A site that mixes exposed strand backbone, greasy patches and charges of both signs asks a binder to cover the nonpolar parts without stranding the polar ones. Here the target was a DUF4102 domain-containing protein from Sphingomonas, and the binder was an antibody Fv. All structures and binding effects were computed rather than measured, and may be mistaken.

Target: MALTALAIRNAKPRAKPHKLADAHSLYLLITPSGAKYWRLGYRFLDKQKTLALGVWPDVGLAEARDKRDAARKLIADSVDPLIETRRRKLCAQIDATIFQGCRRGMVS

Starting antibody: VH: EVQLVESGGGLVQPGRSLRLSCAASGFTFSRYFMHWARQVPGKGLEWVSGISSSGSYTEYADSVKGRFAMSRDNAKNSLYLEMNSLRTEDTALYYCAKNDDANFIVFYFAMYVWGQGTTVTVSS VL: DIQMTQSPSSLSASVGDRVTITCRASQSIDNHLSWYQQKPGKAPKLLINSADFLESGVPPWFSGSGSGTDFTLTISSLQPEDFATYYCQQYYDMRGTFGQGTKVEIK

Here is the predicted structure of the unmutated complex.
């Protein structure tokens, strides 16, 4: 069953970390301290990986789902979201006209 | 250029309080998670606390929880650490640090840019 | 709290040596681990995030590996500028615990 904002707010920590699943491998990790982290499980080139998408309530349910969907689009295009995030960070540090790897797709 | 400048350190007696500040410049402060870490001279790094970009969520190391309070003022580009009931084991060089951009799909808690630190000495 | 145990606490090595530093978490942290380099009198510098992703500007003779509980930082051919103290840090949660550090000294 998909998560609701109320279910997230009312979720209580346990002695060990546990997960509340949403859809399409998005889940909320609840730590013993009560922290609530958004995670996305995914496979890329036959490796199982996990993305950190944010911390509740700083990142809400709708935003977490938006991030999941954006990551899933990248994966569908054979782009690892971890690598793409690194590429965007590199491009912010250097002139994009000098480093052509910063241009991803012409017309979008 | 990204800069983080800590201030407010000094010599205090055990049981007293001290407020540290971190002035941020060269980036959009409100977009980043921020951290405090400390290092006892000749010893390792210890994470102290972290705060979300909006300030809506904070976390503390067990050694300081209930005694320290972290906050931020995004309008003033400032990060704070209120340290209460100070103990001799709180003596350290205190750093503020920022993570990577919280607006990316993926964000990291990694402490990407650090300040120079401000020294807190707790002794009788 | 997630404990990070780093080994060794120190080592002596020569330029060109292969150096291996390990970090063990008290519970699985998936790939949520960072490595830092710190030189005397300086703030730490982030080298690797996500266990194996080298940050921009980090030399190619650094590498990271591992997932779950066991992680390794490898310096395949130690350079003069690599003598420093290295720390692992978990970011499975925001509490961000560090290993106790490994000092790499010139032999």
């Amino acid at each position: 069953m998909a998560l609701t904002a109320l279910a997230i707010r009312n979720a209580k920590p346990r002695a060990k970390p546990h997960k509340l699943a949403d859809a399409h491998s998005l889940y909320l990790l609840i730590t013993p301290s009560g922290a609530k982290y958004w995670r996305l499980g995914y496979r890329f080139l036959d490796k199982q990986k996990t993305l950190a998408l944010g911390v509740w309530p700083d990142v809400g349910l709708a935003e977490a789902r938006d991030k999941r969907d954006a990551a899933r689009k990248l994966i569908a295009d054979s782009v690892d979201p971890l690598i793409e995030t690194r590429r965007r960070k590199l491009c912010a540090q250097i002139d994009a006209t000098i480093f052509q790897g910063c241009r991803r797709g012409m017309v979008s | 250029e990204v800069q983080l400048v800590e201030s407010g350190g000094g010599l205090v007696q055990p049981g007293r309080s001290l407020r540290l500040s971190c002035a941020a410049s060269g980036f959009t402060f409100s977009r980043y998670f921020m951290h405090w870490a400390r290092q006892v001279p000749g010893k390792g790094l210890e994470w102290v606390s972290g705060i979300s970009s909006s300030g809506s969520y904070t976390e503390y190391a067990d050694s300081v929880k209930g005694r320290f309070a972290m906050s931020r003022d995004n309008a003033k580009n400032s990060l704070y650490l209120e340290m209460n009931s100070l103990r001799t084991e709180d003596t350290a060089l205190y750093y503020c640090a920022k993570n990577d951009d919280a607006n990316f799909i993926v964000f990291y808690f990694a402490m990407y840019v650090w300040g120079q630190g401000t020294t807190v000495t707790v002794s009788s | 709290d997630i404990q990070m145990t780093q080994s060794p606490s120190s080592l002596s090595a020569s330029v060109g040596d292969r150096v291996t530093i390990t970090c063990r978490a008290s519970q699985s942290i998936d790939n949520h681990l960072s490595w830092y380099q710190q030189k005397p009198g300086k703030a730490p510098k982030l080298l690797i995030n996500s266990a194996d992703f080298l940050e921009s500007g980090v030399p190619p003779w650094f590498s990271g590996s591992g997932s779950g509980t066991d992680f390794t930082l490898t310096i395949s051919s130690l350079q003069p500028e690599d003598f420093a103290t290295y720390y692992c840090q978990q970011y499975y949660d925001m509490r961000g615990t560090f290993g106790q550090g490994t000092k790499v000294e010139i032999k």

Numbering is sequential along each chain. H: and L: mark heavy- and light-chain residues, and unprefixed residues belong to the target. Each mutant was built from the parent, the best design up to that point.

The first mutant combined H:Ile105 to Val, L:His32 to Tyr, L:Glu55 to Asp and L:Ser56 to Glu. H:Ile105 had rested on helical Ala70 and L:Glu55 had paired with Lys89, while the other two only grazed the target. Carrying these substitutions, the binder was predicted to be impaired relative to the parent. L:Tyr32 gained Thr50 and Ala52, L:Glu56 reached Leu90, and L:Asp55 kept the salt bridge. The shorter H:Val105 merely brushed Ala70, a possible source of the loss.

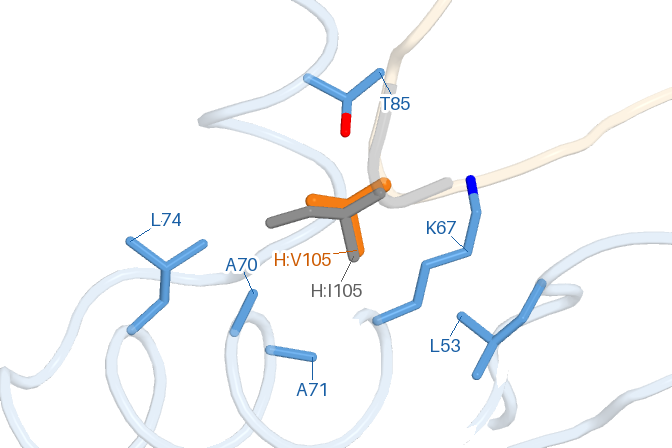
H:Ile105 to Val near Lys67, Ala70 and Ala71, with the old side chain gray, the new one orange and target residues blue. Each close-up shows one of several predicted models, with close polar atoms joined by dashes; a bond that most other predictions lack is treated as absent in the text.

Next came H:Asp100 to Asn, H:Ile105 to Thr, H:Phe109 to Leu and L:Asn31 to Gly. The three CDR-H3 residues had engaged Lys89, Ala70, and Tyr37 with Val55, respectively; L:Asn31 had skimmed Leu82. In silico, the set lowered affinity sharply. No reliable pose emerged, perhaps because a charge and nonpolar bulk left one loop together.

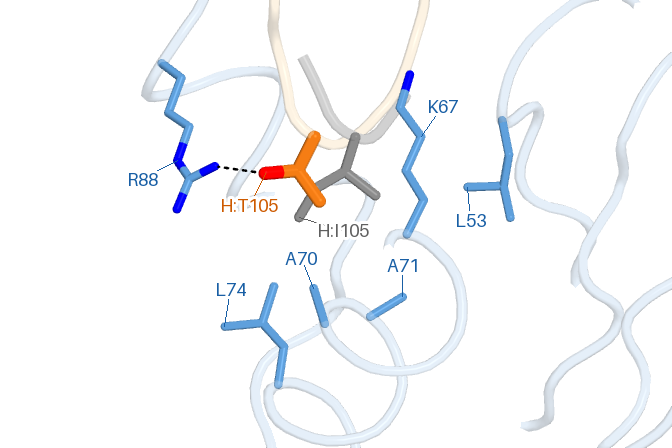
H:Ile105 to Thr near Lys67, Ala70 and Leu74.

Another mutant joined H:Ser52 to Lys, H:Phe107 to Gln, L:Tyr92 to Gln and L:Arg95 to Gln. H:Ser52 had hydrogen-bonded to Asp58, H:Phe107 had lain along the Ala52–Gly54 strand, L:Tyr92 had covered Leu29 and Arg39, and L:Arg95 had grazed Ser33. With these introduced, binding was expected to weaken greatly. The pose was uncertain, but losing two rings from the target's strands was a plausible cause.

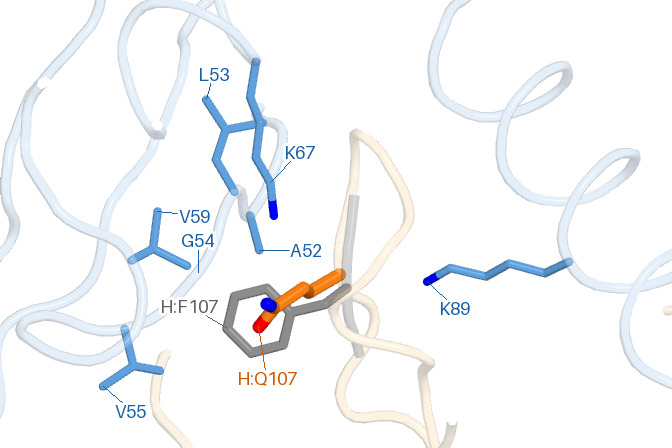
H:Phe107 to Gln near Ala52, Leu53 and Gly54.

L:Gln27 to Val and L:Tyr91 to Trp altered a residue that brushed Pro17 and one with no steady partner. The computed bottom line was binding essentially unaffected. L:Val27 made no lasting contact and L:Trp91 only skimmed Arg39, suggesting both were peripheral. The L:Glu55–Lys89 salt bridge also lapsed, without evident cost.

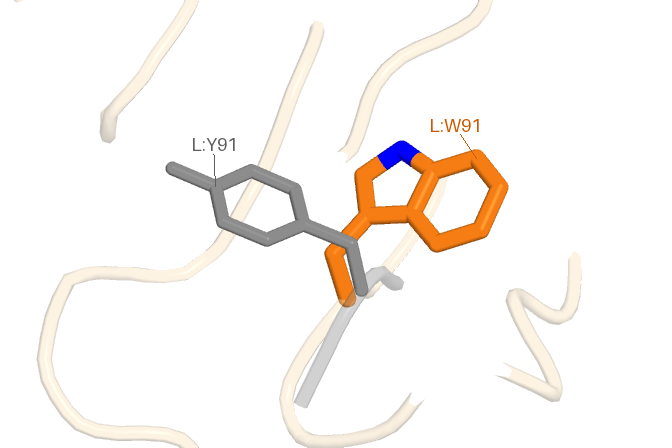
L:Tyr91 to Trp, with no target residue close enough to be drawn.

H:Val106 to Glu came with L:Asn31 to Leu. The valine had nestled against Leu51, Leu82 and Thr85, and the asparagine had lain just within reach of Leu82. Versus the parent, this mutant was predicted to bind about equally well. H:Glu106 kept Leu51 and Thr85, while L:Leu31 took over Leu82, possibly compensating.

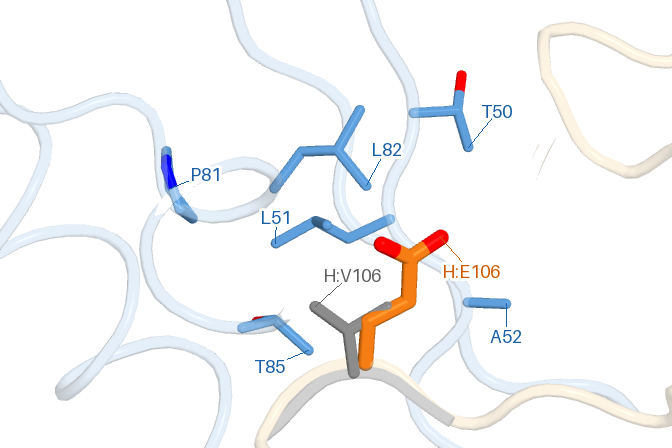
H:Val106 to Glu near Leu51, Leu82 and Thr85.

H:Asp100 to Gly and H:Val106 to Asp changed a partner of Lys89 and that same valine. Carrying both, the binder was impaired in modelled binding. H:Gly100 scarcely reached Lys89, which also lost L:Glu55, and H:Asp106 gave up Leu82. Leaving the lysine without either salt bridge probably hurt, as may placing a short acid beside leucines.

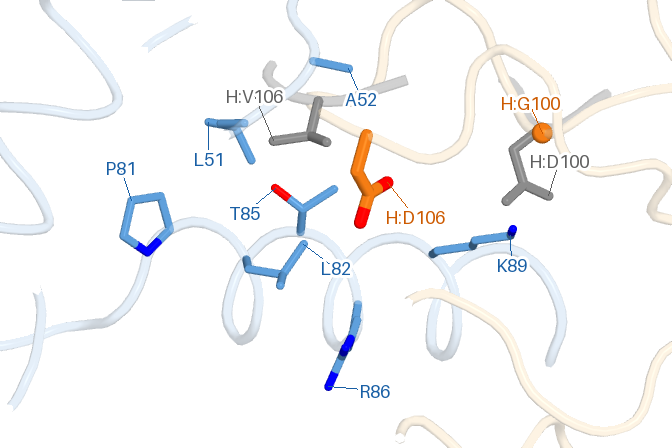
H:Val106 to Asp and H:Asp100 to Gly near Leu51, Leu82, Thr85 and Lys89.

L:Phe53 to Ile, on its own, replaced a CDR-L2 ring that leaned on helical Arg86. In silico, it raised affinity, and the mutant became the parent. The isoleucine still met Arg86, while L:Asp30 and L:Asn31 gained hydrogen bonds to Thr50. The smaller side chain may have let neighbouring CDR-L1 settle against that strand.

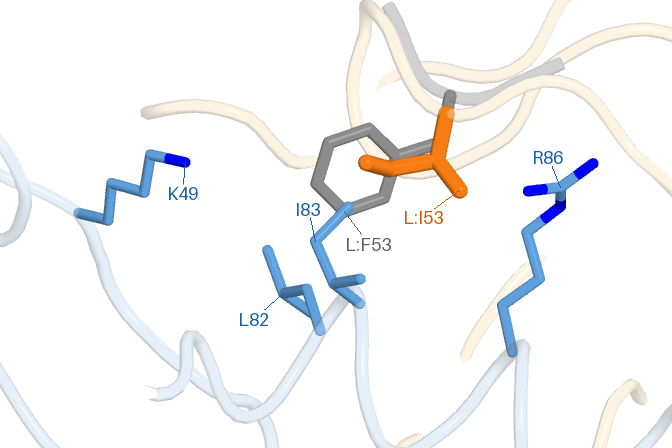
L:Phe53 to Ile near Leu82, Ile83 and Arg86.

H:Ala102 to Gly was paired with L:His32 to Phe. The alanine had no steady partner, whereas the histidine now hydrogen-bonded to Thr50 and touched Ala52. With the pair introduced, binding was expected to improve, and both were carried forward. L:Phe32 spread over Arg39, Thr50 and Ala52, and H:Gly102 stayed clear of the target. Broader nonpolar cover may have helped, but so may a more flexible CDR-H3; the similar tyrosine had appeared in a weaker mutant.

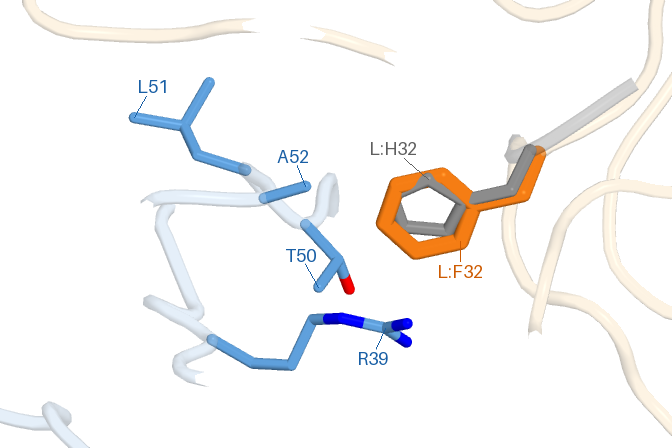
L:His32 to Phe near Arg39, Thr50 and Ala52.

H:Ser56 to Arg and L:Asp93 to Ile replaced a hydrogen-bond donor to Asp58 and a residue lying against Tyr37. The predicted bottom line was little change in binding, so the parent stayed. H:Arg56 formed a salt bridge with Asp58, and L:Ile93 kept Tyr37. An exposed ion pair may be worth no more than the hydrogen bond it displaces.

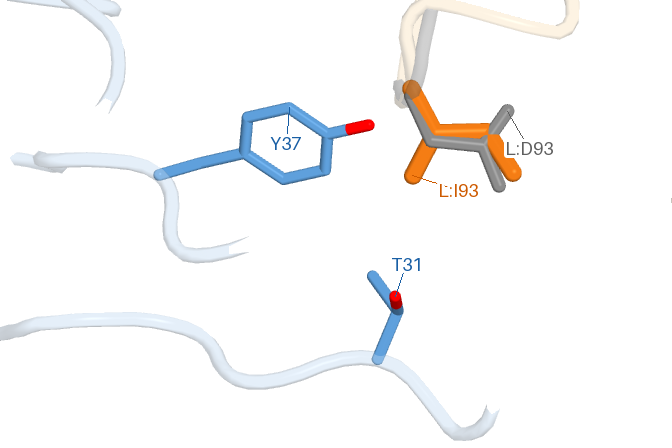
L:Asp93 to Ile near Thr31 and Tyr37.

H:Ser54 to Thr, H:Asp100 to Asn, H:Phe109 to Val and L:Asp30 to Pro were tried together. The old residues had held Asp58, Lys89, Tyr37 with Val55, and Thr50, respectively. Versus the parent, the mutant was predicted to bind far worse. It had no dependable pose. Like an earlier mutant, it neutralized H:Asp100 and shrank H:Phe109, implicating those positions without separating them.

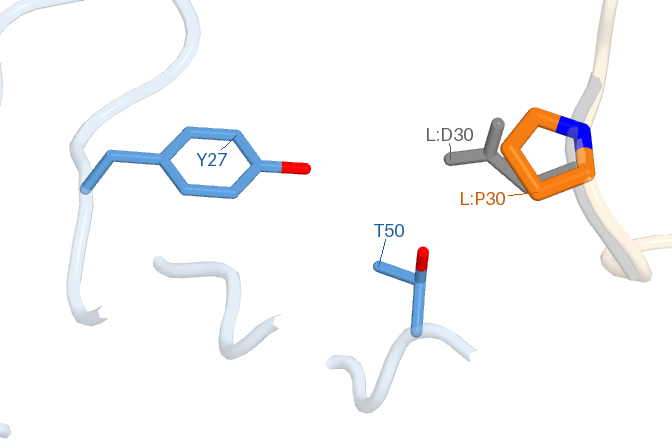
L:Asp30 to Pro near Tyr27 and Thr50, laid onto the parent's pose.

L:Asp93 to Ile was then tested alone, at the position facing Tyr37. Carrying it, the binder was practically unchanged in computed binding. Isoleucine met the ring as aspartate had, suggesting that this contact did not depend on charge.

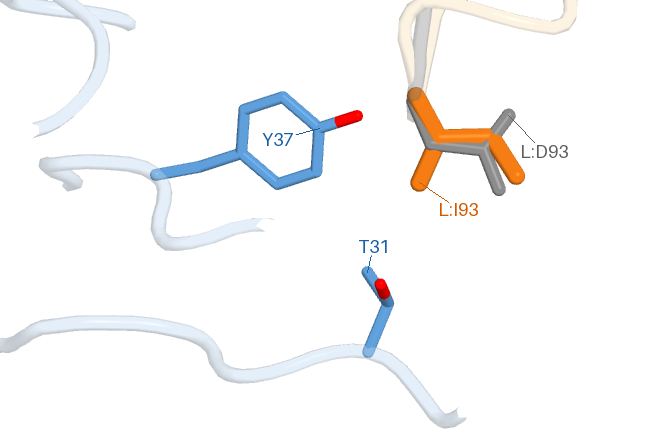
L:Asp93 to Ile, by itself, near Thr31 and Tyr37.

A further mutant combined H:Tyr57 to Asn, H:Glu59 to Gln, L:Asp30 to Phe and L:Glu55 to Arg. The tyrosine had covered Ala35, and the acids had bonded to Ser33, Thr50 and Lys89, respectively. In silico, affinity fell steeply. No trustworthy pose remained, though removing three acids and setting an arginine near Lys89 probably suited this lysine- and arginine-rich site poorly.

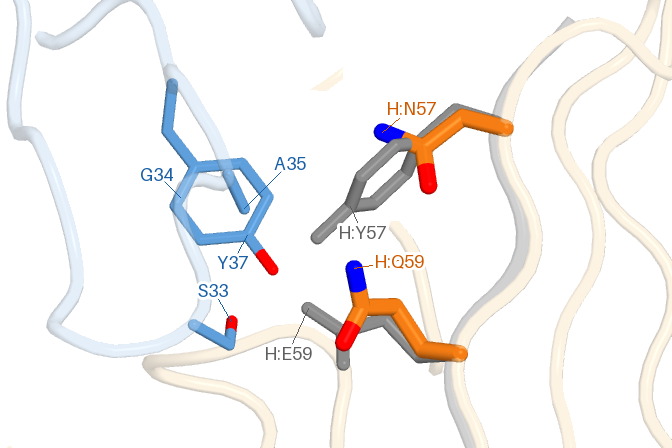
H:Tyr57 to Asn and H:Glu59 to Gln near Ser33 and Ala35, laid onto the parent's pose.

H:Phe104 to Trp enlarged a ring lying on the helix at Thr85, Arg88 and Lys89. With it introduced, binding was expected to stay about the same. The tryptophan gained Glu84 and a backbone hydrogen bond to Lys67 but left Lys89, apparently an even trade.

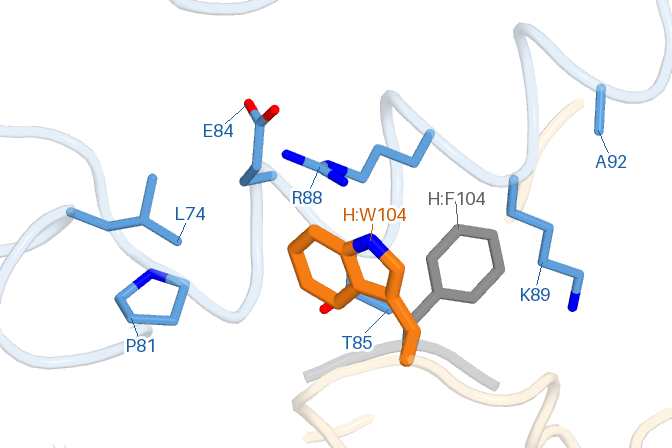
H:Phe104 to Trp near Glu84, Thr85, Arg88 and Lys89.

H:Phe33 to Asp replaced a CDR-H1 ring resting on Val55. The modelled bottom line was binding largely unaffected. The aspartate hardly reached Val55, while H:Ser54 added a backbone hydrogen bond to Asp58. Either the ring contributed little or that bond offset its loss.

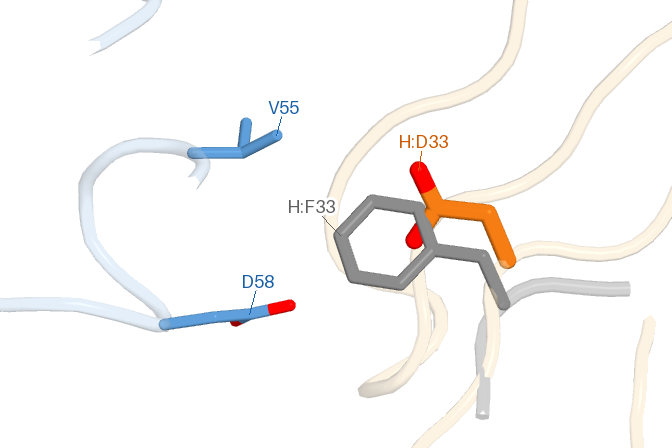
H:Phe33 to Asp near Val55 and Asp58.

H:Tyr57 to Leu, H:Phe104 to Tyr, L:Asp93 to Ile and L:Gly96 to Leu were introduced together. The first three sites had contacted Ala35, the Thr85–Lys89 helix and Tyr37; the glycine had no steady partner. Versus the parent, this mutant was predicted to bind better, and all four were kept. The new residues retained those partners except Arg88, and L:Leu96 stayed off the target. Nearby, H:Ser54 and H:Ser56 gained contacts with Asp58 and Pro57. CDR-H2 may have seated more snugly, but no single substitution could be credited, and L:Ile93 alone had been neutral.

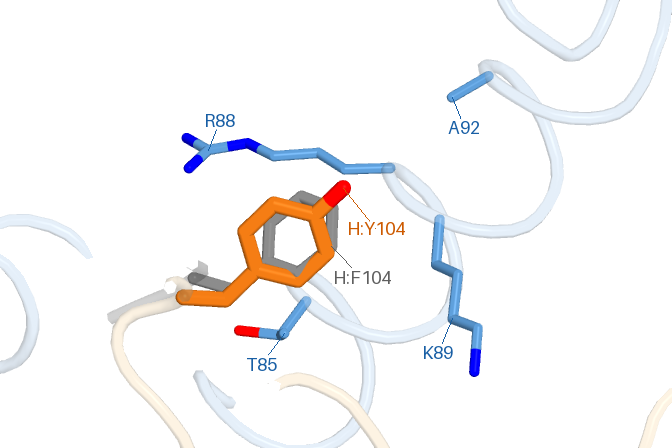
H:Phe104 to Tyr near Thr85, Arg88 and Lys89.

That mutant was the best overall, with a confidently modelled interface and far better predicted binding than the start. It also inherited L:Ile53, L:Phe32 and H:Gly102.

Final antibody: VH: EVQLVESGGGLVQPGRSLRLSCAASGFTFSRYFMHWARQVPGKGLEWVSGISSSGSLTEYADSVKGRFAMSRDNAKNSLYLEMNSLRTEDTALYYCAKNDDGNYIVFYFAMYVWGQGTTVTVSS VL: DIQMTQSPSSLSASVGDRVTITCRASQSIDNFLSWYQQKPGKAPKLLINSADILESGVPPWFSGSGSGTDFTLTISSLQPEDFATYYCQQYYIMRLTFGQGTKVEIK

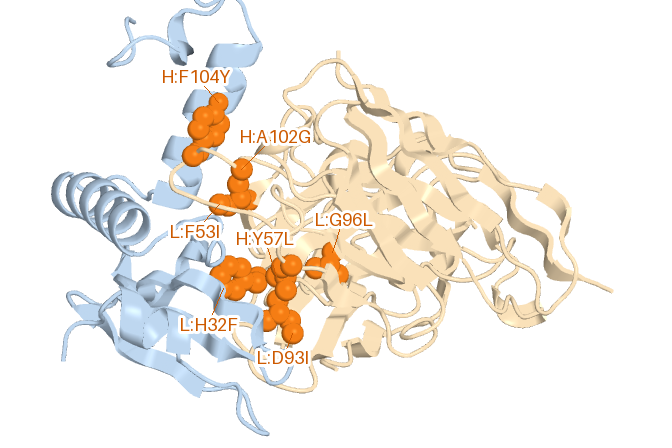
The final complex, with the target pale blue, the binder pale orange and side chains differing from the start as orange spheres.

For this target, the predictions favored a largely nonpolar CDR-H3: a ring at H:104 on the helix, H:Ile105 on Ala70, H:Val106 among the leucines, H:Phe107 pairing its backbone with Ala52, and H:Phe109 over Tyr37 and Val55. Around it, they favored an acid at H:100 for Lys89, CDR-H2 hydrogen-bond donors for Asp58, and polar L:30 and L:31 for Thr50. Rings at L:32 and L:92 covered the strands, and a branched aliphatic residue at L:53, the only isolated gain, suited Arg86. H:33 and L:93 tolerated very different side chains. The combinations to avoid stripped acids from around Lys89, shrank the nonpolar CDR-H3 residues or made the strand-covering rings polar, although each of these warnings rested on mutants with several substitutions.